# Redesigning an antibody against a colicin D immunity protein domain

The target was a colicin D immunity protein domain-containing protein from Chloroflexota.

Target sequence: MVAEQIDERLSGALTNEALAAWAFDRFYDVELGLARFEEGAAARIADVLDALMFSDYEAFRLNEEELRRLAALLRMP

Starting antibody Fv, numbered sequentially along each chain: VH: QVQLQQWGAGLLKPSETLSLTCAVYGGYFSFNIWSWIRQPPGKGLEWIGEIKSNGRTNYNPSLKSRVTMSVDTSKNQFSLKVSSVTAADTAVYFCARMPSRGRDLDVWGKGTTVTVSS VL: QSVLTQPPSASGTPGQRVSISCSGSSSNIGANPVWWYQQLPGTAPKLLIFENNERPSGVPDRFSGSKSGTSASLAISGLRSEDEADYYCAATDSSTYTTVFGTGTKVTVL

This is the structural model for those sequences.
Amino acid sequence: MVAEQIDERLSGALTNEALAAWAFDRFYDVELGLARFEEGAAARIADVLDALMFSDYEAFRLNEEELRRLAALLRMP
Amino acid sequence: QVQLQQWGAGLLKPSETLSLTCAVYGGYFSFNIWSWIRQPPGKGLEWIGEIKSNGRTNYNPSLKSRVTMSVDTSKNQFSLKVSSVTAADTAVYFCARMPSRGRDLDVWGKGTTVTVSS
Amino acid sequence: QSVLTQPPSASGTPGQRVSISCSGSSSNIGANPVWWYQQLPGTAPKLLIFENNERPSGVPDRFSGSKSGTSASLAISGLRSEDEADYYCAATDSSTYTTVFGTGTKVTVL
């Protein structure tokens, strides 16, 4: 799910702004109590969402190599 | 109800390094951008810079050569160092939060007065 | 870094309207939202207006903001003695991706 959104950004099907907005919405679900970031894969998902939700902010923009690393992190067992 | 508590040395001599710490309570340390702002006596606000929980920073260009920020995620803390201080660095220093995708600074620490002797 | 220009002071009597201008450039106010901060003596700044004209919860509707071109304005209607404070505008500067503050305006209630 998150990794697929990163793949869409890397392919050019998704803009930086759209990826960041999508990531914020996933975090907002946690803030509302609809989901949690606690441990294991959930902790990695939270770290990736944190990086993505600010990535349309030029000072924190992610390049292609960084995006590929985040997608690979999410696919680790 | 995020709260910020800040501390550090208040009296320095010229050429010393200013070091301040801000601890975050009542919210996530990630998903925010953490900032330092200063205010010289009787003067306006000056933005120093910002840091994310992953350690990435963005500094005011006029201060960049002397400024270092860091995080300690195990303690939910972020820190400011300003090297080679002079009397011009005398100010009240504030830490503050930039929430989510907003760019406003909505929660502020109470300030730490730093005086550099002449 | 750009500096946002404000008048150094403004004043009024209770019940009057006071306006504070904030002048910037195309790279800051012209391209980005404006915030306003209220700073009571001896305290940290408090967010008063964000996104040009939005009020955080707890900020009375007698505080209002506007933006046109490269300038912004804060208005205080129904001025009260507790409004005596320093007021700062702020914006992101897109040329440096930094936060720039206004020079500050001291509001005095006569």

All structures and binding outcomes here were predictions drawn from modeled interfaces, not measurements.

## Design 1

With aspartate in place of heavy Tyr28 and arginine in place of heavy Ser100, predicted affinity fell below that of the starting antibody, which remained the baseline. Tyr28, in CDR-H1, had rested against target Phe27, and Ser100, in CDR-H3, against target Phe24. The variant could not be placed reliably. Charged groups may have suited these aromatic neighbors poorly, though neither replacement was tested alone.

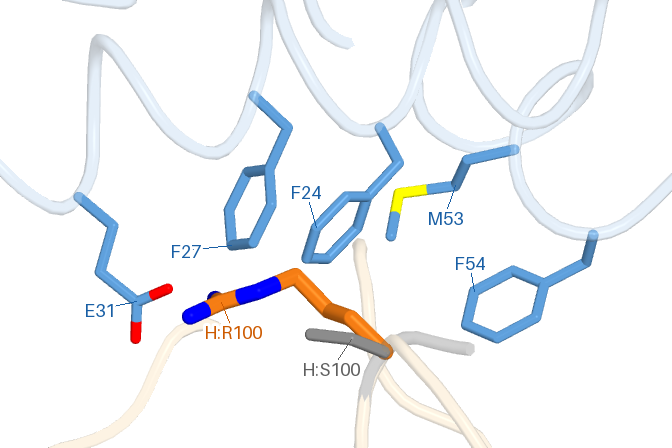
Arginine (orange) in place of heavy Ser100 (gray), overlaid on the baseline pose, with target Phe24, Phe27, Met53 and Phe54 in blue. Throughout, dashed lines are the polar contacts of just the one model drawn; the description keeps to bonds found in a majority of the models.

## Design 2

Tyrosine in place of heavy Asn32 and tryptophan in place of heavy Glu50 made predicted binding far weaker. Asn32 had only grazed target Phe54, while Glu50, in CDR-H2, had hydrogen-bonded to target Tyr57 and leaned on Phe60. No dependable complex emerged. Both replacements added bulk, so crowding was a plausible cause.

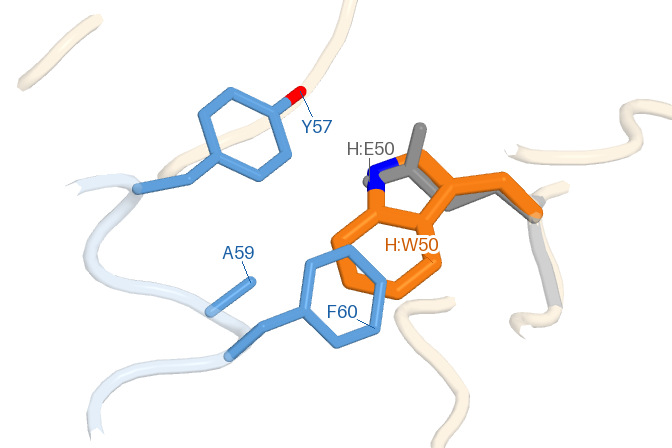
Tryptophan in place of heavy Glu50, overlaid on the baseline pose near target Tyr57, Ala59 and Phe60.

## Design 3

Asparagine in place of heavy Arg56 left predicted affinity about the same, and the baseline stood. This CDR-H2 arginine had formed a salt bridge with target Glu66 and hydrogen bonds to the backbone of Ala59 and Arg61. Asparagine kept only the packing against target Phe60, while heavy Glu50 and Ser100 gained contacts with target Tyr57 and Phe54, respectively. Either those gains compensated, or the polar links had contributed little.

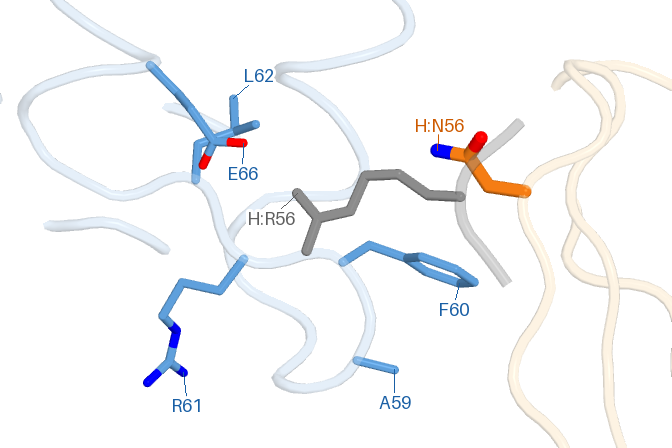
Asparagine in place of heavy Arg56, beside target Ala59, Phe60, Arg61 and Glu66.

## Design 4

With alanine in place of heavy Ser100 and glycine in place of light Glu51, predicted affinity rose, and both entered the baseline. Serine had touched target Phe24, whereas alanine also reached Met53 and Phe54, suggesting that this nonpolar patch preferred a side chain without a hydroxyl. Heavy Arg103 gained a salt bridge to target Asp56, and heavy Arg56 lost its hydrogen bonds to the target backbone. Light position 51, in CDR-L2, made no consistent contact either way, but an indirect contribution remained possible.

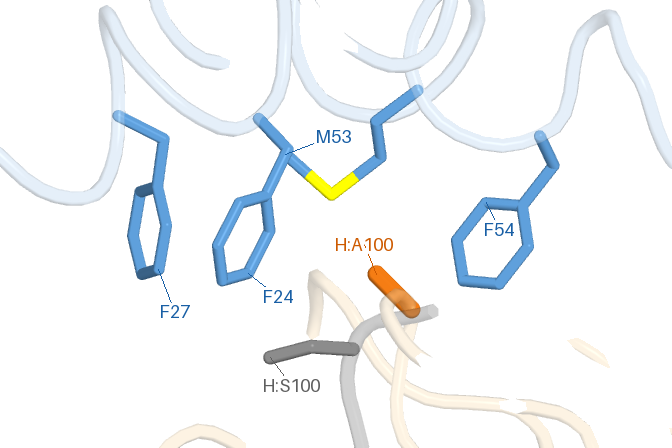
Alanine in place of heavy Ser100, among target Phe24, Phe27, Met53 and Phe54.

## Design 5

Methionine in place of heavy Phe31 and leucine in place of heavy Glu50 decreased predicted affinity. Phe31 had contacted target Phe27, Ala46, Asp50 and Met53; in a shifted pose, methionine met target Phe24, Phe27, Tyr28 and Glu31. Leucine preserved the packing against target Tyr57 and Phe60 but lost the hydrogen bond to Tyr57. Giving up either the rigid ring or the polar group could have been responsible.

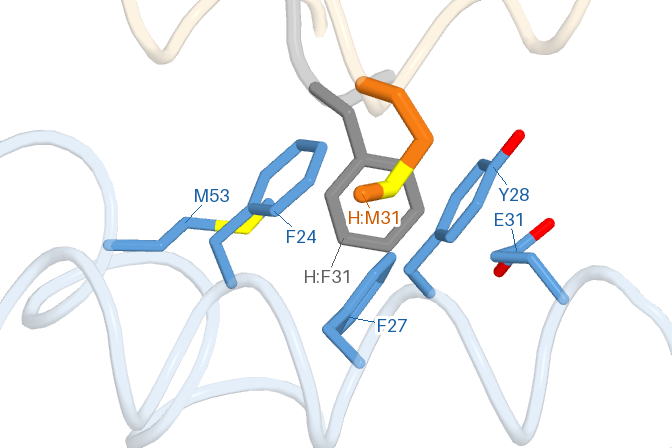
Methionine in place of heavy Phe31, with the old binder overlaid on the new pose near target Phe24, Phe27, Tyr28 and Glu31.

## Design 6

Leucine in place of heavy Ser53 and tyrosine in place of light Thr92 gave a design expected to be a stronger binder, which became the baseline. Heavy position 53 only brushed target Asp50 before and after. In CDR-L3, threonine had scarcely reached target Tyr57, but tyrosine lay against both Tyr57 and Glu58. The ring's greater reach was the likelier explanation, although the replacements were not separated.

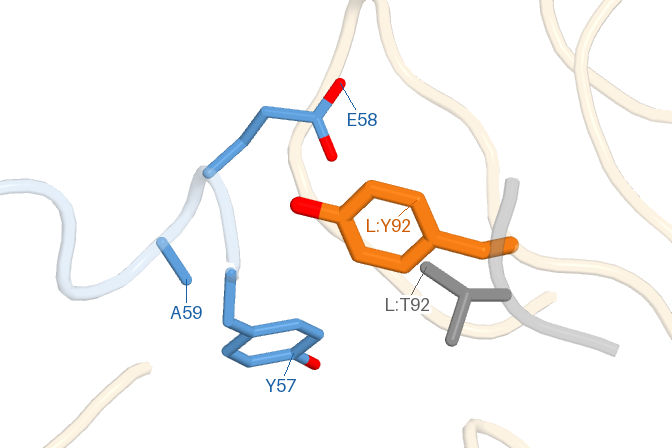
Tyrosine in place of light Thr92, next to target Tyr57, Glu58 and Ala59.

## Design 7

With alanine in place of heavy Thr57 and leucine in place of light Tyr92, predicted binding was weaker. Heavy position 57 stayed at the fringe of target Phe60. Leucine held on to target Tyr57 but lost Glu58, and new heavy-chain contacts elsewhere did not make up the difference. A short, purely nonpolar side chain may have been a poorer neighbor for that glutamate.

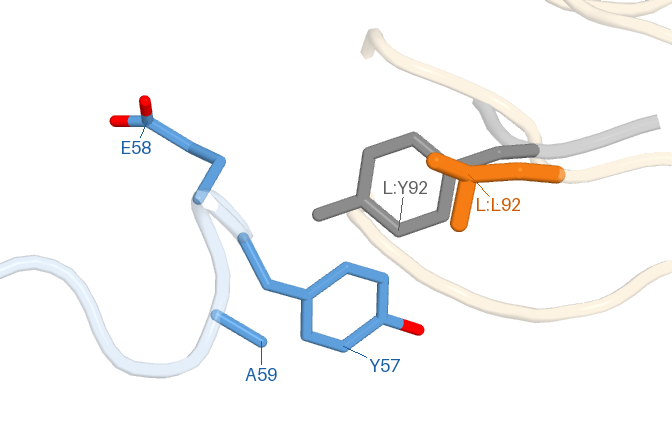
Leucine in place of light Tyr92, next to target Tyr57, Glu58 and Ala59.

## Design 8

Serine in place of both heavy Tyr28 and heavy Ala100 sent predicted affinity down sharply. In the baseline, Tyr28 had lain against target Glu31, and Ala100 against target Phe24 and Phe54. The variant's binding geometry was uncertain. Returning a hydroxyl to the aromatic patch probably hurt, in keeping with design 4, but the missing tyrosine could also have mattered.

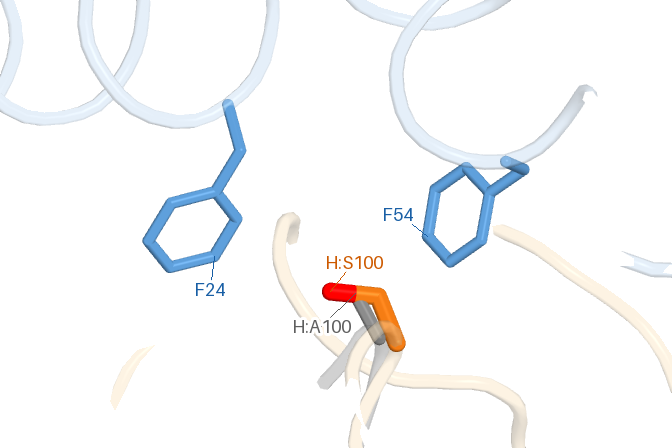
Serine in place of heavy Ala100, near target Phe24 and Phe54.

## Design 9

Serine in place of heavy Tyr28, now with proline in place of heavy Ala100, weakened predicted binding. Ser28 retained only a glancing contact with target Glu31, and proline kept target Phe24 but lost Phe54. Since design 8 shared Ser28 and fell further, position 100 appeared to tolerate nonpolar proline better than polar serine.

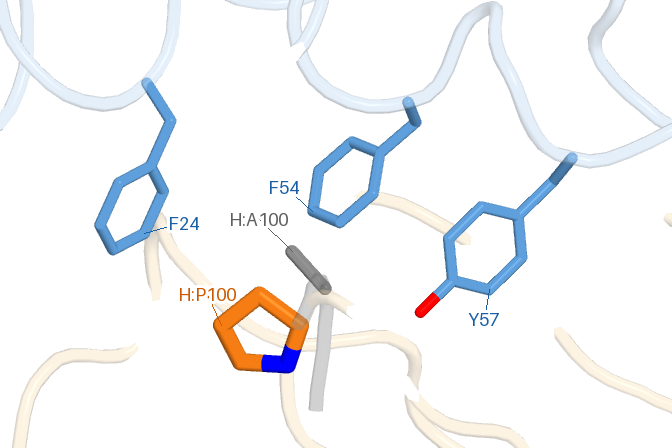
Proline in place of heavy Ala100, near target Phe24, Phe54 and Tyr57.

## Design 10

Phenylalanine in place of heavy Ile33 and tyrosine in place of heavy Arg56 brought a large decrease in predicted affinity. Ile33 had nestled among target Phe54, Tyr57 and Phe60, while Arg56 had touched Phe60 and paired with Glu66. Modeling yielded no trustworthy arrangement. Because losing Arg56 had been tolerated in design 3, the bulk of one or both new rings seemed a likelier cause than the lost charge.

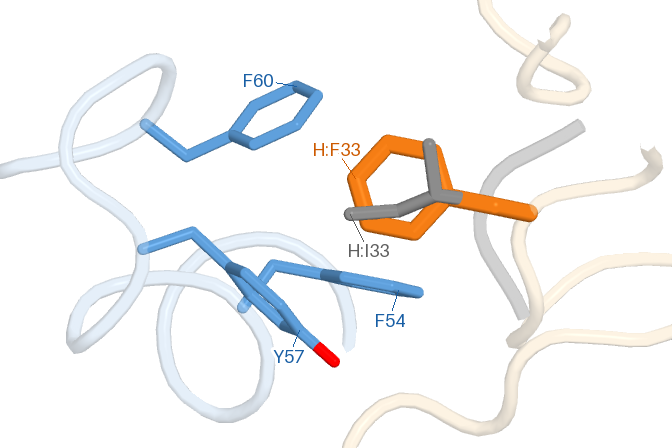
Phenylalanine in place of heavy Ile33, among target Phe54, Tyr57 and Phe60.

## Design 11

With tryptophan in place of both heavy Thr57 and heavy Asn58, the antibody was expected to be a much weaker binder. Thr57 had skimmed target Phe60, and Asn58 had sat against Ala59 and Phe60. The new contacts could not be established, but adjacent indole rings may have been too large for this stretch of CDR-H2.

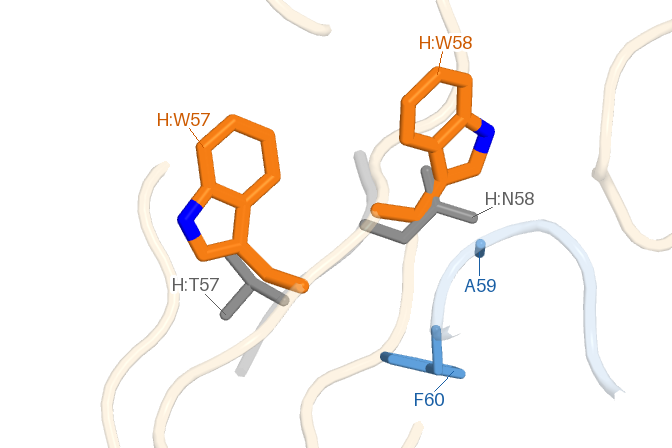
Tryptophans in place of heavy Thr57 and Asn58, beside target Ala59 and Phe60.

## Design 12

Leucine in place of heavy Lys52 increased predicted affinity and was carried into the baseline. This CDR-H2 lysine had made a salt bridge and a hydrogen bond with target Asp50 while lying across Phe54 and Phe60. Leucine gave up the polar links and kept both rings, and heavy Arg101 gained contacts with target Ala20 and the Met53 backbone. Stripping water from a charge is costly, and beside these phenylalanines the salt bridge may not have repaid that cost.

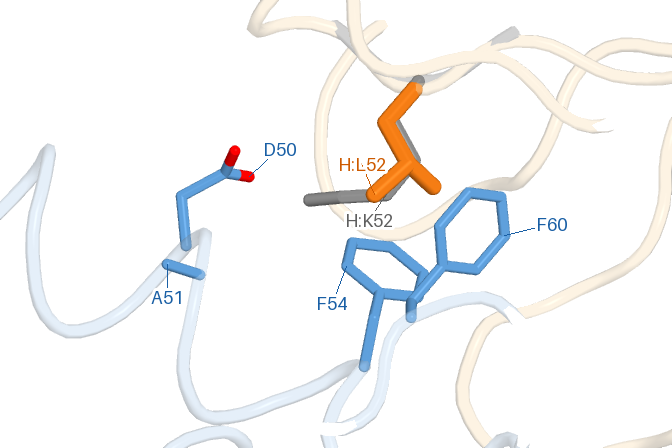
Leucine in place of heavy Lys52, with target Asp50, Ala51, Phe54 and Phe60.

## Design 13

Valine in place of heavy Asn58 and aspartate in place of heavy Arg103 left predicted binding much weaker. Asn58 had contacted target Ala59 and Phe60, and Arg103, in CDR-H3, had rested on target Tyr57. No convincing binding mode was found. The aspartate might have been repelled by target Asp56 and Glu58, though valine's share was unknown.

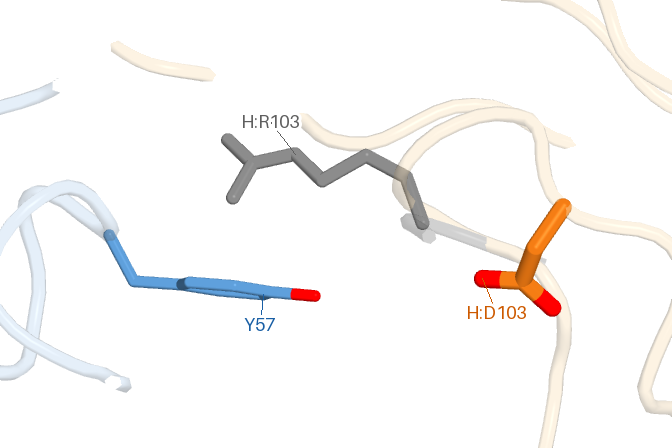
Aspartate in place of heavy Arg103, overlaid on the baseline pose beside target Tyr57.

## Design 14

With glutamine in place of heavy Glu50 and histidine in place of heavy Asp104, predicted affinity rose, and both joined the baseline. Their own contacts did not explain it: position 50 still met target Phe60, and position 104 still had no lasting contact. Elsewhere, the heavy Arg101 backbone gained a hydrogen bond to target Tyr57, and light Tyr92 gained one to target Glu58. Removing negative charges may have helped the antibody settle against this acidic loop.

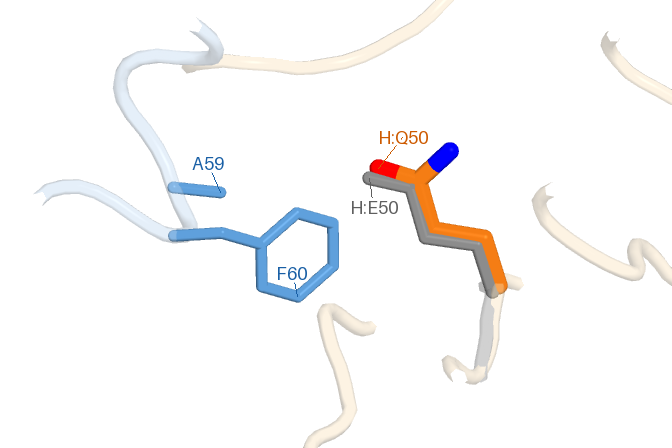
Glutamine in place of heavy Glu50, beside target Ala59 and Phe60.

## Design 15

Serine in place of heavy Leu53 and lysine in place of heavy Arg101 made predicted affinity fall steeply. Serine gained a hydrogen bond to target Asp50. Lysine, however, kept only target Phe24, losing arginine's contact with Ala21, salt bridge to Asp56 and backbone hydrogen bond to Tyr57. Heavy Pro99 also lost its bond to that tyrosine. Positive charge alone seemed insufficient, perhaps because arginine's broad guanidinium group helped position CDR-H3.

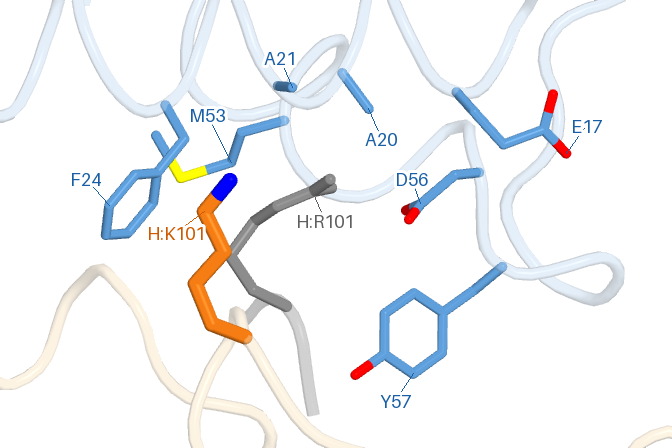
Lysine in place of heavy Arg101, with target Ala21, Phe24, Asp56 and Tyr57.

## Design 16

Arginine in place of heavy Tyr28 and threonine in place of heavy Ile33 produced far weaker predicted binding. Arginine turned the contact with target Glu31 into a salt bridge, but threonine kept only target Phe54, letting go of Tyr57 and Phe60. Backbone hydrogen bonds from heavy Pro99 and Arg101 to target Tyr57 also vanished. The smaller, more polar threonine probably left the aromatic cluster underfilled.

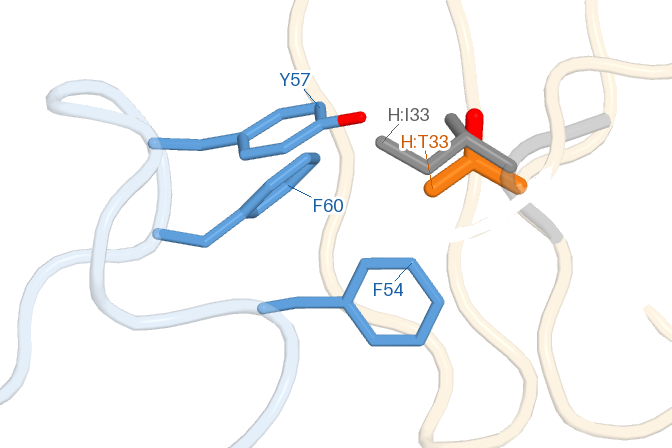
Threonine in place of heavy Ile33, among target Phe54, Tyr57 and Phe60.

## The final design and what the predictions favored

Design 14 was the best overall, with far stronger predicted binding than the start and a confidently modeled interface. It carried heavy Gln50, Leu52, Leu53, Ala100 and His104, plus light Gly51 and Tyr92.

Final sequence: VH: QVQLQQWGAGLLKPSETLSLTCAVYGGYFSFNIWSWIRQPPGKGLEWIGQILLNGRTNYNPSLKSRVTMSVDTSKNQFSLKVSSVTAADTAVYFCARMPARGRHLDVWGKGTTVTVSS VL: QSVLTQPPSASGTPGQRVSISCSGSSSNIGANPVWWYQQLPGTAPKLLIFGNNERPSGVPDRFSGSKSGTSASLAISGLRSEDEADYYCAAYDSSTYTTVFGTGTKVTVL

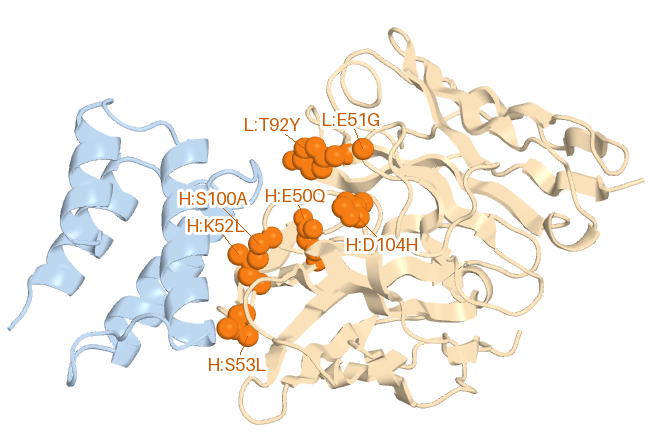
The final complex, with the target pale blue, the antibody pale orange and side chains that differ from the start as orange spheres.

The predictions favored closely fitted nonpolar side chains on the target's aromatic surface. Heavy Ile33 and Leu52 covered target Phe54 and Phe60, and small heavy Ala100 met target Phe24 and Phe54. The rings of heavy Tyr28 and Phe31 lay along the target helix bearing Phe27 and Glu31.

At the target's acidic loop, they favored arginine at heavy 101 and 103, paired with target Asp56 and Glu58, and tyrosine at light 92 and 97 against Glu58. The CDR-H3 backbone hydrogen-bonded to target Tyr57, and less negative charge on the antibody appeared helpful.

Predicted affinity fell in designs with large rings at heavy 33, 50 or 58, threonine at 33, serine or arginine at 100, lysine at 101 or aspartate at 103. These warnings came from paired replacements, so individual blame remained an inference. Overall, the predictions favored preserving the fit against the target's rings and the arginines at its loop over adding an isolated salt bridge or hydrogen bond.